# Interface mutations in a minibinder against acidic leucine-rich nuclear phosphoprotein 32

The target was an acidic leucine-rich nuclear phosphoprotein 32 family member.

Target sequence: MDMKKRIHLELRNRTPSDVKELVLDNCRSNEGKIEGLTDEFEELEFLSTINVGLTTVAHLPKLNKLKKLELSDNRISGGLEVLAEKCPNLTHLNLSGNKIKDLSTIEPLKELGTLKSLDLFNCEVTNLNEYRDNVFKLLPQLTYLDGYDKDDKEAPDSDAEVYAEGLDDDEEDEDDDDD

Starting binder sequence: SDYDDDSEESKYQRRQLRHMMKRLLEQKYKRQLQEVLYNEEKGKKGITVKELFEIYQELKKQIP

Predicted complex (target, then binder):
Amino acid sequence: MDMKKRIHLELRNRTPSDVKELVLDNCRSNEGKIEGLTDEFEELEFLSTINVGLTTVAHLPKLNKLKKLELSDNRISGGLEVLAEKCPNLTHLNLSGNKIKDLSTIEPLKELGTLKSLDLFNCEVTNLNEYRDNVFKLLPQLTYLDGYDKDDKEAPDSDAEVYAEGLDDDEEDEDDDDD
Amino acid sequence: SDYDDDSEESKYQRRQLRHMMKRLLEQKYKRQLQEVLYNEEKGKKGITVKELFEIYQELKKQIP
């Protein structure tokens, strides 16, 4: 299913401004680019495009509230400076299984001052000497690389972020029930 | 499956598998939550948000 059609189906009867989470995994990108996503998705906090054939992220709209971006199992090899421009508050980025070869390719991620977690597993860059040390040196804001910190301690669970009812805030559930 | 191998390579691969499984489970939960909320809005019978979260928590405990 092409990405534009998939986005339309995932919206159902909601408007783009009502959507906080959008999962487009295993759809098909035409020309290897993001299609059908606009800056009308102003409340989007989570976007997943796993295995959609992306070669670029250059067509991302401005997504000021995006916190987590899943891009694994694509064909991305560069152009990551776009993420700092378009997703300035990103905290979690998964690029596992892409074509990231060099530290220079991820250097633009320095501009994402809020980035805490980066996944690069199954990318060629993980085969570089001193891979973990060099990534943490390059990205001093980063706490977790491939799910573990500098001391090999596992990243904490994000249960509070996936189960809003447990946070003693019933109004979030009412907002999710619109339409 | 093969016997447990305590080599550093095997430990690293199990670590990465665990991380990937946790991430995939979290994402699947988020997707299913949207479906459950939609069905509740439309009055359809099905699993509740509480039941879905309990299933997610139990599955997460089983990740090796």
């Amino acid at each position: 299913m092409d990405m534009k059609k998939r986005i339309h189906l995932e919206l159902r009867n909601r408007t783009p401004s009502d959507v906080k989470e959008l999962v487009l995994d295993n759809c098909r990108s035409n020309e290897g680019k993001i299609e059908g996503l606009t800056d009308e998705f102003e409340e989007l906090e989570f976007l997943s495009t796993i295995n959609v054939g992306l070669t670029t992220v250059a067509h991302l709209p401005k997504l000021n509230k995006l916190k987590k971006l899943e891009l694994s199992d694509n064909r991305i090899s560069g152009g990551l400076e776009v993420l700092a421009e378009k997703c300035p508050n990103l905290t979690h980025l998964n690029l596992s299984g892409n074509k990231i070869k060099d530290l220079s390719t991820i250097e633009p991620l320095k501009e994402l001052g809020t980035l805490k977690s980066l996944d690069l597993f199954n990318c060629e860059v993980t085969n570089l000497n001193e891979y973990r040390d060099n990534v943490f040196k390059l990205l001093p804001q980063l706490t977790y690389l491939d799910g573990y910190d500098k001391d090999d301690k596992e990243a904490p669970d994000s249960d509070a972020e996936v189960y809003a009812e447990g946070l003693d805030d019933d109004e979030e559930d009412e907002d999710d029930d619109d339409d | 499956s093969d016997y447990d191998d305590d080599s550093e390579e095997s430990k690293y691969q199990r670590r990465q598998l665990r991380h990937m499984m946790k991430r995939l489970l979290e994402q699947k939960y988020k997707r299913q939550l949207q479906e459950v909320l939609y069905n509740e809005e439309k009055g359809k019978k099905g699993i509740t948000v509480k039941e879905l979260f309990e299933i997610y928590q139990e599955l997460k405990k089983q990740i090796p």

Nothing was measured experimentally; all structures and binding effects were computational predictions.

## Q34->E + F53->I

This mutant was predicted to bind far worse than the starting design, the initial reference. Binder Q34 had only grazed target R12 and E21, while F53, on helix 2, had rested against target Y163. The mutant could not be placed reliably, so a cost from lost aromatic packing was only an inference.

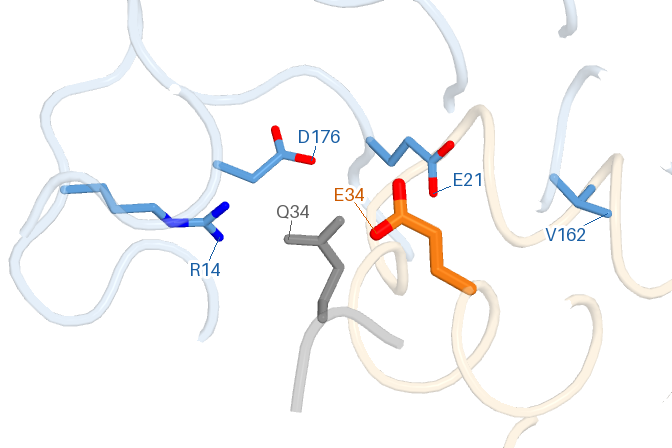
Q34->E overlaid on the reference pose near target R14 and E21, with the old side chain gray, the new one orange and target residues blue. Dashes in these pictures mark polar contacts in a single prediction; the description keeps to bonds found in a majority of the models.

## R23->Y + R31->N

These mutations left a far weaker predicted binder. On helix 1, R23 had formed salt bridges with target E70 and D119, and R31 with target E10. No dependable pose emerged, perhaps because the neutral replacements could not pair with those charges.

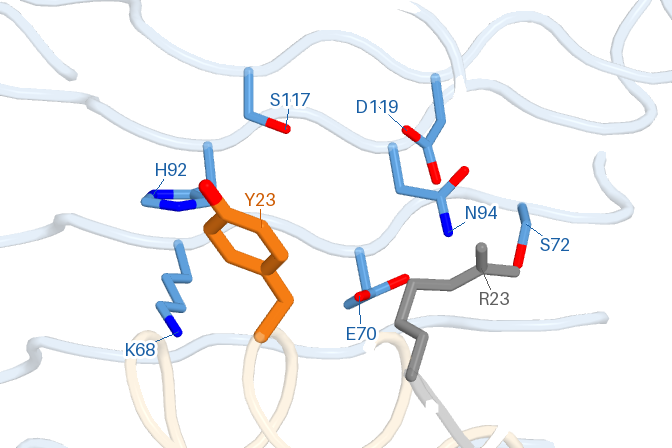
R23->Y overlaid on the reference pose, near target E70, N94 and D119.

## R31->S + Q57->L

With this pair in place, computed binding was far weaker than for the reference. Serine could not reproduce the salt bridge to target E10, nor could a leucine side chain replace the hydrogen bond from binder Q57 to target D159. The mutant's placement was too uncertain to reveal new contacts.

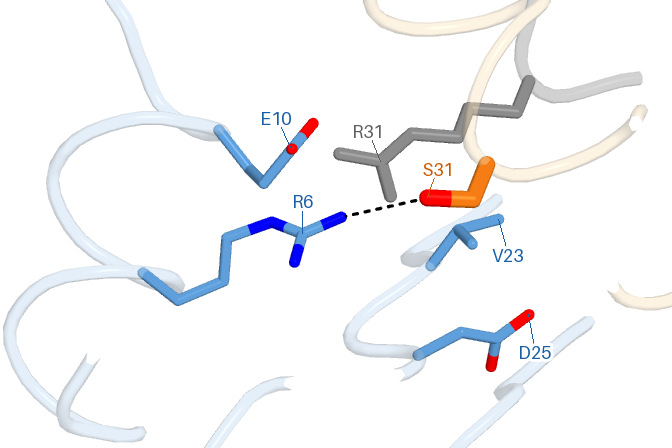
R31->S beside target R6, E10, V23 and D25.

## Q16->Y + R23->Q

Under these mutations the modelled interface became stronger, and the mutant became the reference. Binder Y16 kept the packing on target F121 and exchanged a hydrogen bond to the target D146 backbone for packing and hydrogen bonding with N122. Binder Q23 gave up the salt bridges to target E70 and D119, instead lying against I50 and hydrogen bonding to S72 and N94.

The binder shifted, bringing its K11 into a salt bridge with target D152. A charge at position 23 was evidently dispensable here, although either mutation could have supplied the gain.

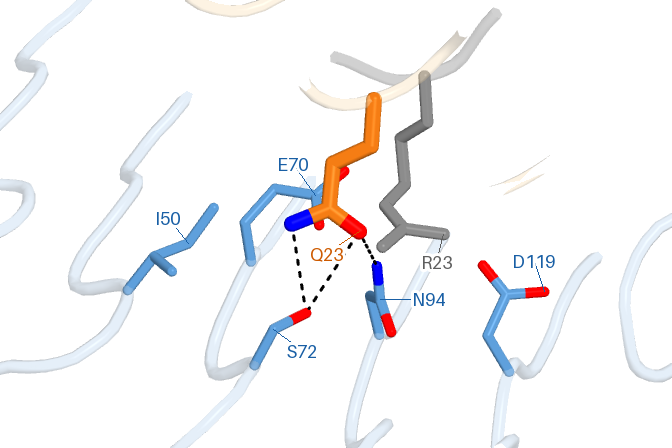
R23->Q among target I50, E70, S72, N94 and D119.

## K11->N + Q27->F

The reference remained by far the better predicted binder. The mutations removed the charge that paired with target D152 and the amide that hydrogen bonded to target S48. Either loss might explain why no convincing complex was found.

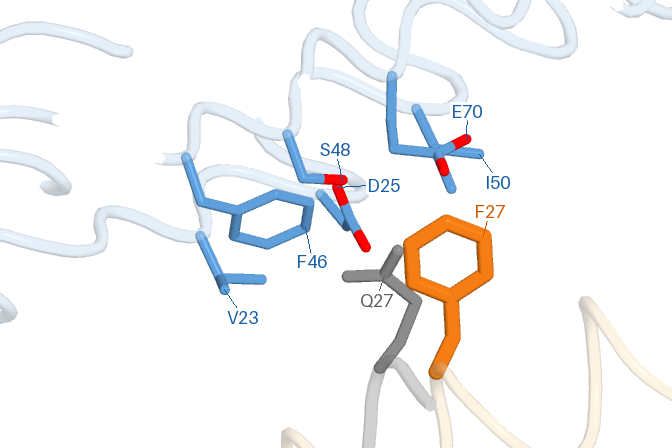
Q27->F near target D25, F46, S48 and I50.

## K11->Y + R18->K

This mutant came out far behind the reference in the prediction, with no trustworthy pose. Binder K11 had paired with target D152, and R18 had both packed and paired with target E154. Lysine preserved the charge at 18, which suggested that arginine's shape, the charge at 11, or both mattered.

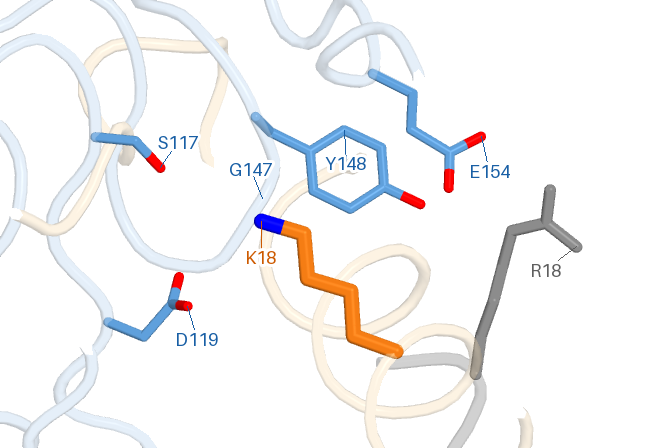
R18->K overlaid on the reference pose, near target Y148 and E154.

## Y12->L + Y38->R

For this mutant, the interface was predicted to be worse. Binder Y12 had packed against target F121 and hydrogen bonded to the N122 backbone, whereas leucine found no lasting partner. Binder R38 lay against target R12 as the tyrosine had, but now brought like charges together. The binder also moved, separating its K11 from target D152.

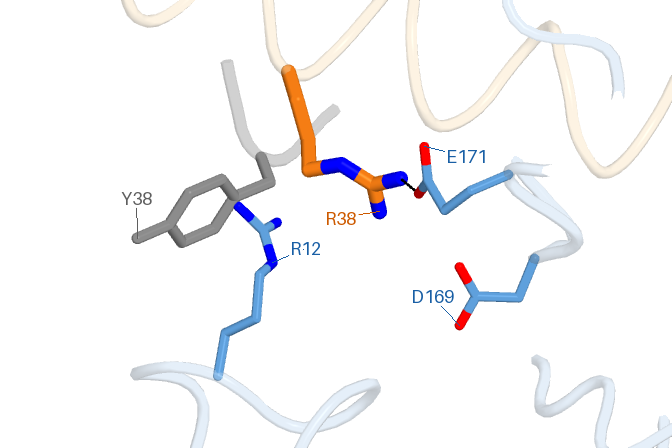
Y38->R with target R12, D169 and E171.

## K22->R + F53->V

This pair left the binder far weaker in the model. Binder R22 kept the salt bridge to target E154 and also reached D157 and the A155 backbone. However, F53 had packed against target D159, A160 and Y163, and valine merely brushed A164 in a shifted pose. Losing the ring probably outweighed the added polar contacts.

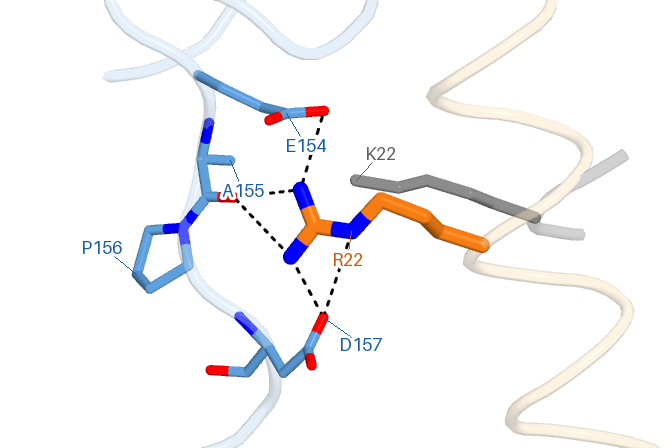
K22->R alongside target E154, A155, P156 and D157.

## R15->M + Y38->R

With these mutations, predicted binding was far stronger, and both were carried into the new reference. Binder R15 had paired with target D152 but sat close to target R132. Methionine packed against target Y148 and D152 and made a backbone hydrogen bond to Y148, presumably escaping that repulsion.

In the altered pose, binder R38 still lay against target R12 but also formed a salt bridge with E10, and binder Y12 moved from target F121 to D152. Y38->R had lacked that bridge when combined with Y12->L, so its value may have depended on the pose. Neither mutation was tested alone.

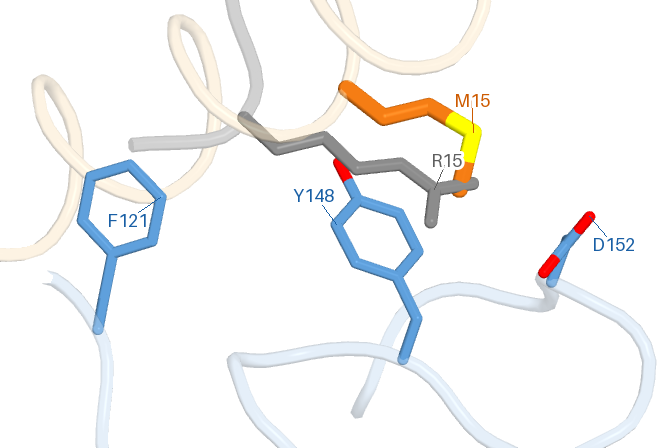
R15->M beside target F121, Y148 and D152.

## H19->R + E41->D

Under this pair, the computed interface became neither appreciably stronger nor weaker, and the reference was kept. Binder R19 replaced a hydrogen bond to target D119 with a salt bridge and still rested on D146 and G147. Binder D41 retained the salt bridge to target R12. Both replacements seemed to do much the same job as the originals.

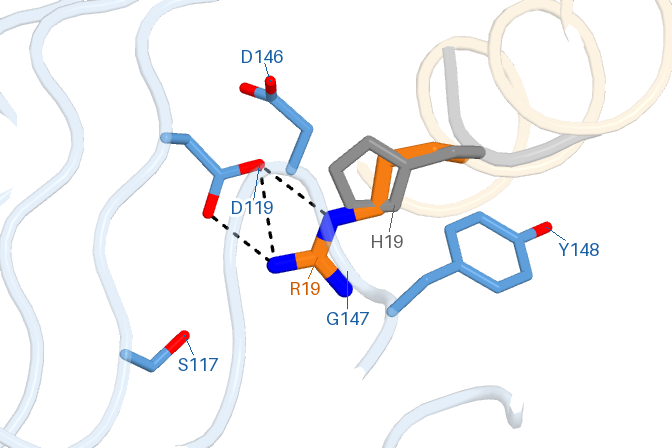
H19->R near target D119, D146 and G147.

## E26->L + R38->N

The reference was expected to bind far better than this mutant, which had no well-defined position on the target. Binder E26 had paired with target K68, and binder R38 with target E10. Removing those complementary charges was a plausible cause.

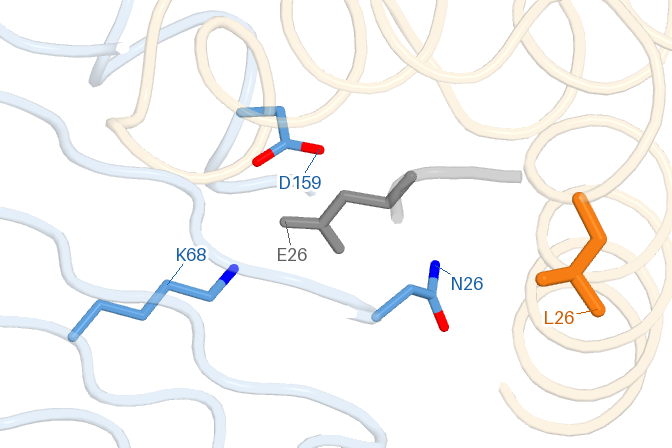
E26->L overlaid on the reference pose, near target K68 and D159.

## Q23->H + Y56->D

The prediction put this mutant far behind the reference and gave no reliable complex. Binder Q23 had by now been hydrogen bonding to target N94 and D119, a geometry histidine might not match. Binder Y56 had only skimmed target D159, but aspartate risked placing a negative charge beside it.

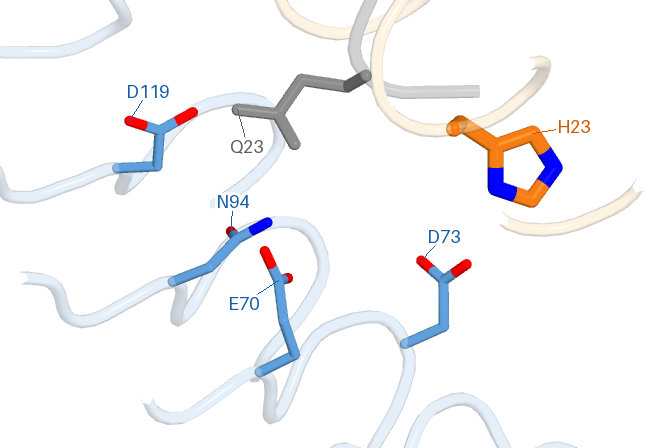
Q23->H overlaid on the reference pose, near target E70, N94 and D119.

## K11->T + R38->S

This mutant was modelled as binding far worse. Neither short side chain held a steady contact, so the salt bridges to target D152 and E10 disappeared. The binder shifted, and its Y12 also left target D152. The long basic residues may have anchored widely separated parts of helix 1.

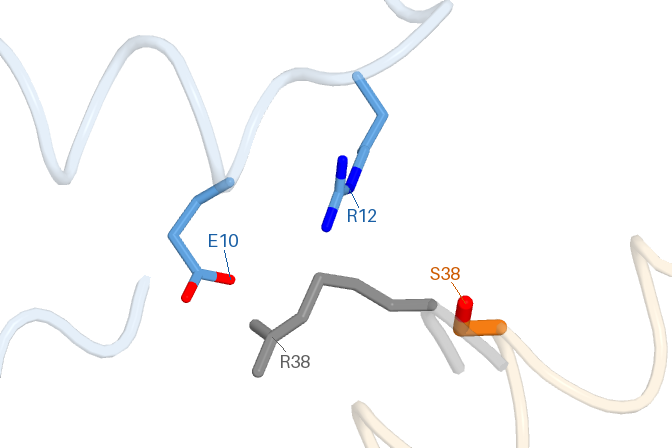
R38->S with target E10 and R12.

## R18->A + E26->D

These mutations made a far weaker predicted binder. Alanine lost the packing and salt bridge with target E154 and scarcely reached Y148. Aspartate kept the charge of binder E26, but no longer paired with target K68 and sat near the acidic D157. Reach appeared to matter as well as charge.

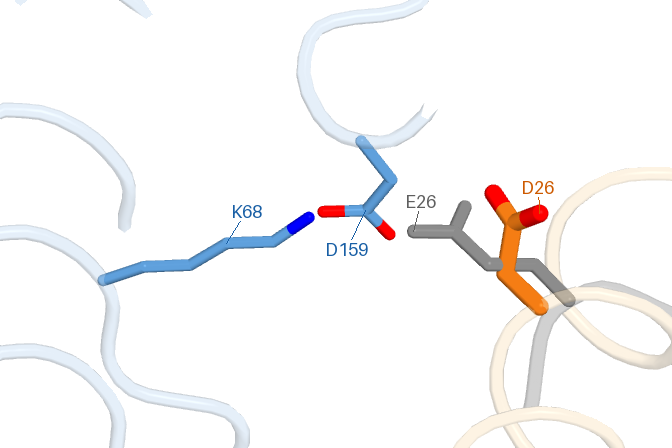
E26->D with target K68 and D159.

## R31->M + R38->Y

With this pair in place, modelled binding was far weaker. Binder R31 had formed a salt bridge with target D25, whereas methionine just packed against V23. Restoring binder Y38 kept the contact with target R12 but lost the bridge to E10. As the pose changed, binder E41 lost its bridge to target R12 too, and packing apparently could not compensate.

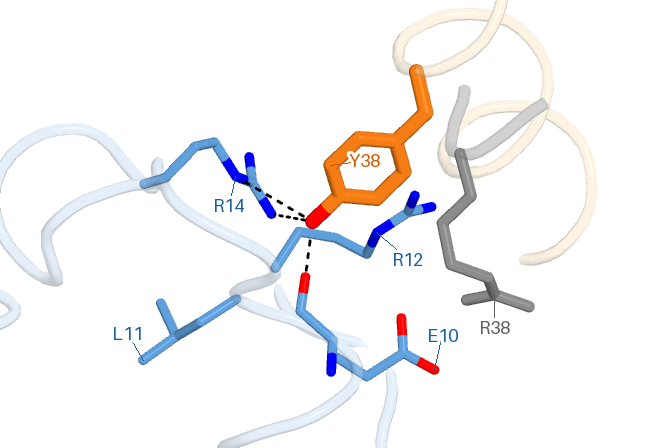
R38->Y near target E10, L11, R12 and R14.

## Y16->E + E41->A

Under these mutations the predicted interface became far weaker, and no pose could be trusted. Glutamate put a charge where binder Y16 had packed against the hydrophobic target F121, while alanine removed the acid that had paired with target R12. Either could have been responsible.

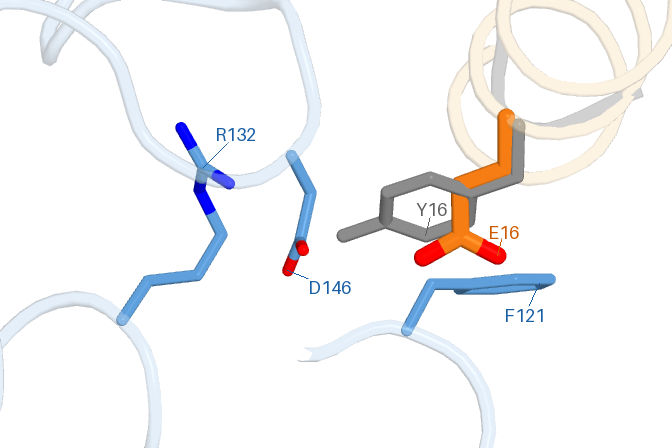
Y16->E overlaid on the reference pose, near target F121, R132 and D146.

## R38->H + F53->V

The reference stayed the better predicted binder. Binder H38 packed and hydrogen bonded with target R12 but lost the bridge to E10, and valine lost the phenylalanine's contacts with target A160 and Y163. In the shifted pose, binder R31 picked up target E10, which may have softened the loss.

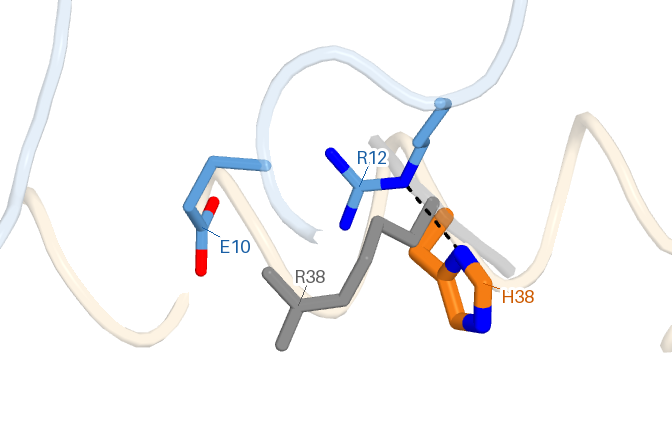
R38->H beside target E10 and R12.

## The best design and what the predictions favored

The best design carried R15->M + Q16->Y + R23->Q + Y38->R. Its complex was modelled with confidence, and it was predicted to bind far better than the start.

Final binder sequence: SDYDDDSEESKYQRMYLRHMMKQLLEQKYKRQLQEVLRNEEKGKKGITVKELFEIYQELKKQIP

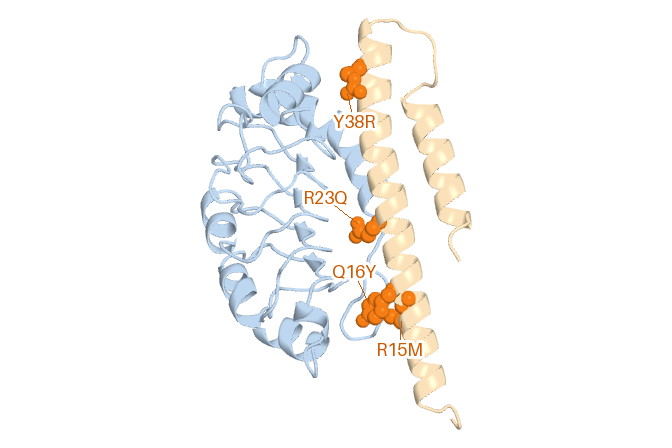
The whole final complex, with the target pale blue, the binder pale orange and side chains that differ from the start as orange spheres.

Helix 1 carried most of the interface. The predictions favored long basic side chains facing the target's acids: binder K11 at target D152, R18 and K22 at E154, R31 at D25, and R38 at E10. They also favored binder acids opposite target K68 and R12, with glutamate at 26 and either glutamate or aspartate at 41.

Among these charges, the preferred binder had methionine at 15 against target Y148, tyrosine at 16 against F121, histidine or arginine at 19 by D119, and glutamine at 23 by N94. On helix 2, binder F53 supplied an aromatic ring for target A160 and Y163, and binder K60 paired with target D157.

Because the mutations came in pairs, each single-position preference remained an inference. Taken together, the predictions argued against shortening or neutralizing binder residues 11, 18, 26, 31 and 38, putting an acid at 16, or trading the ring at 53 for a smaller branched side chain.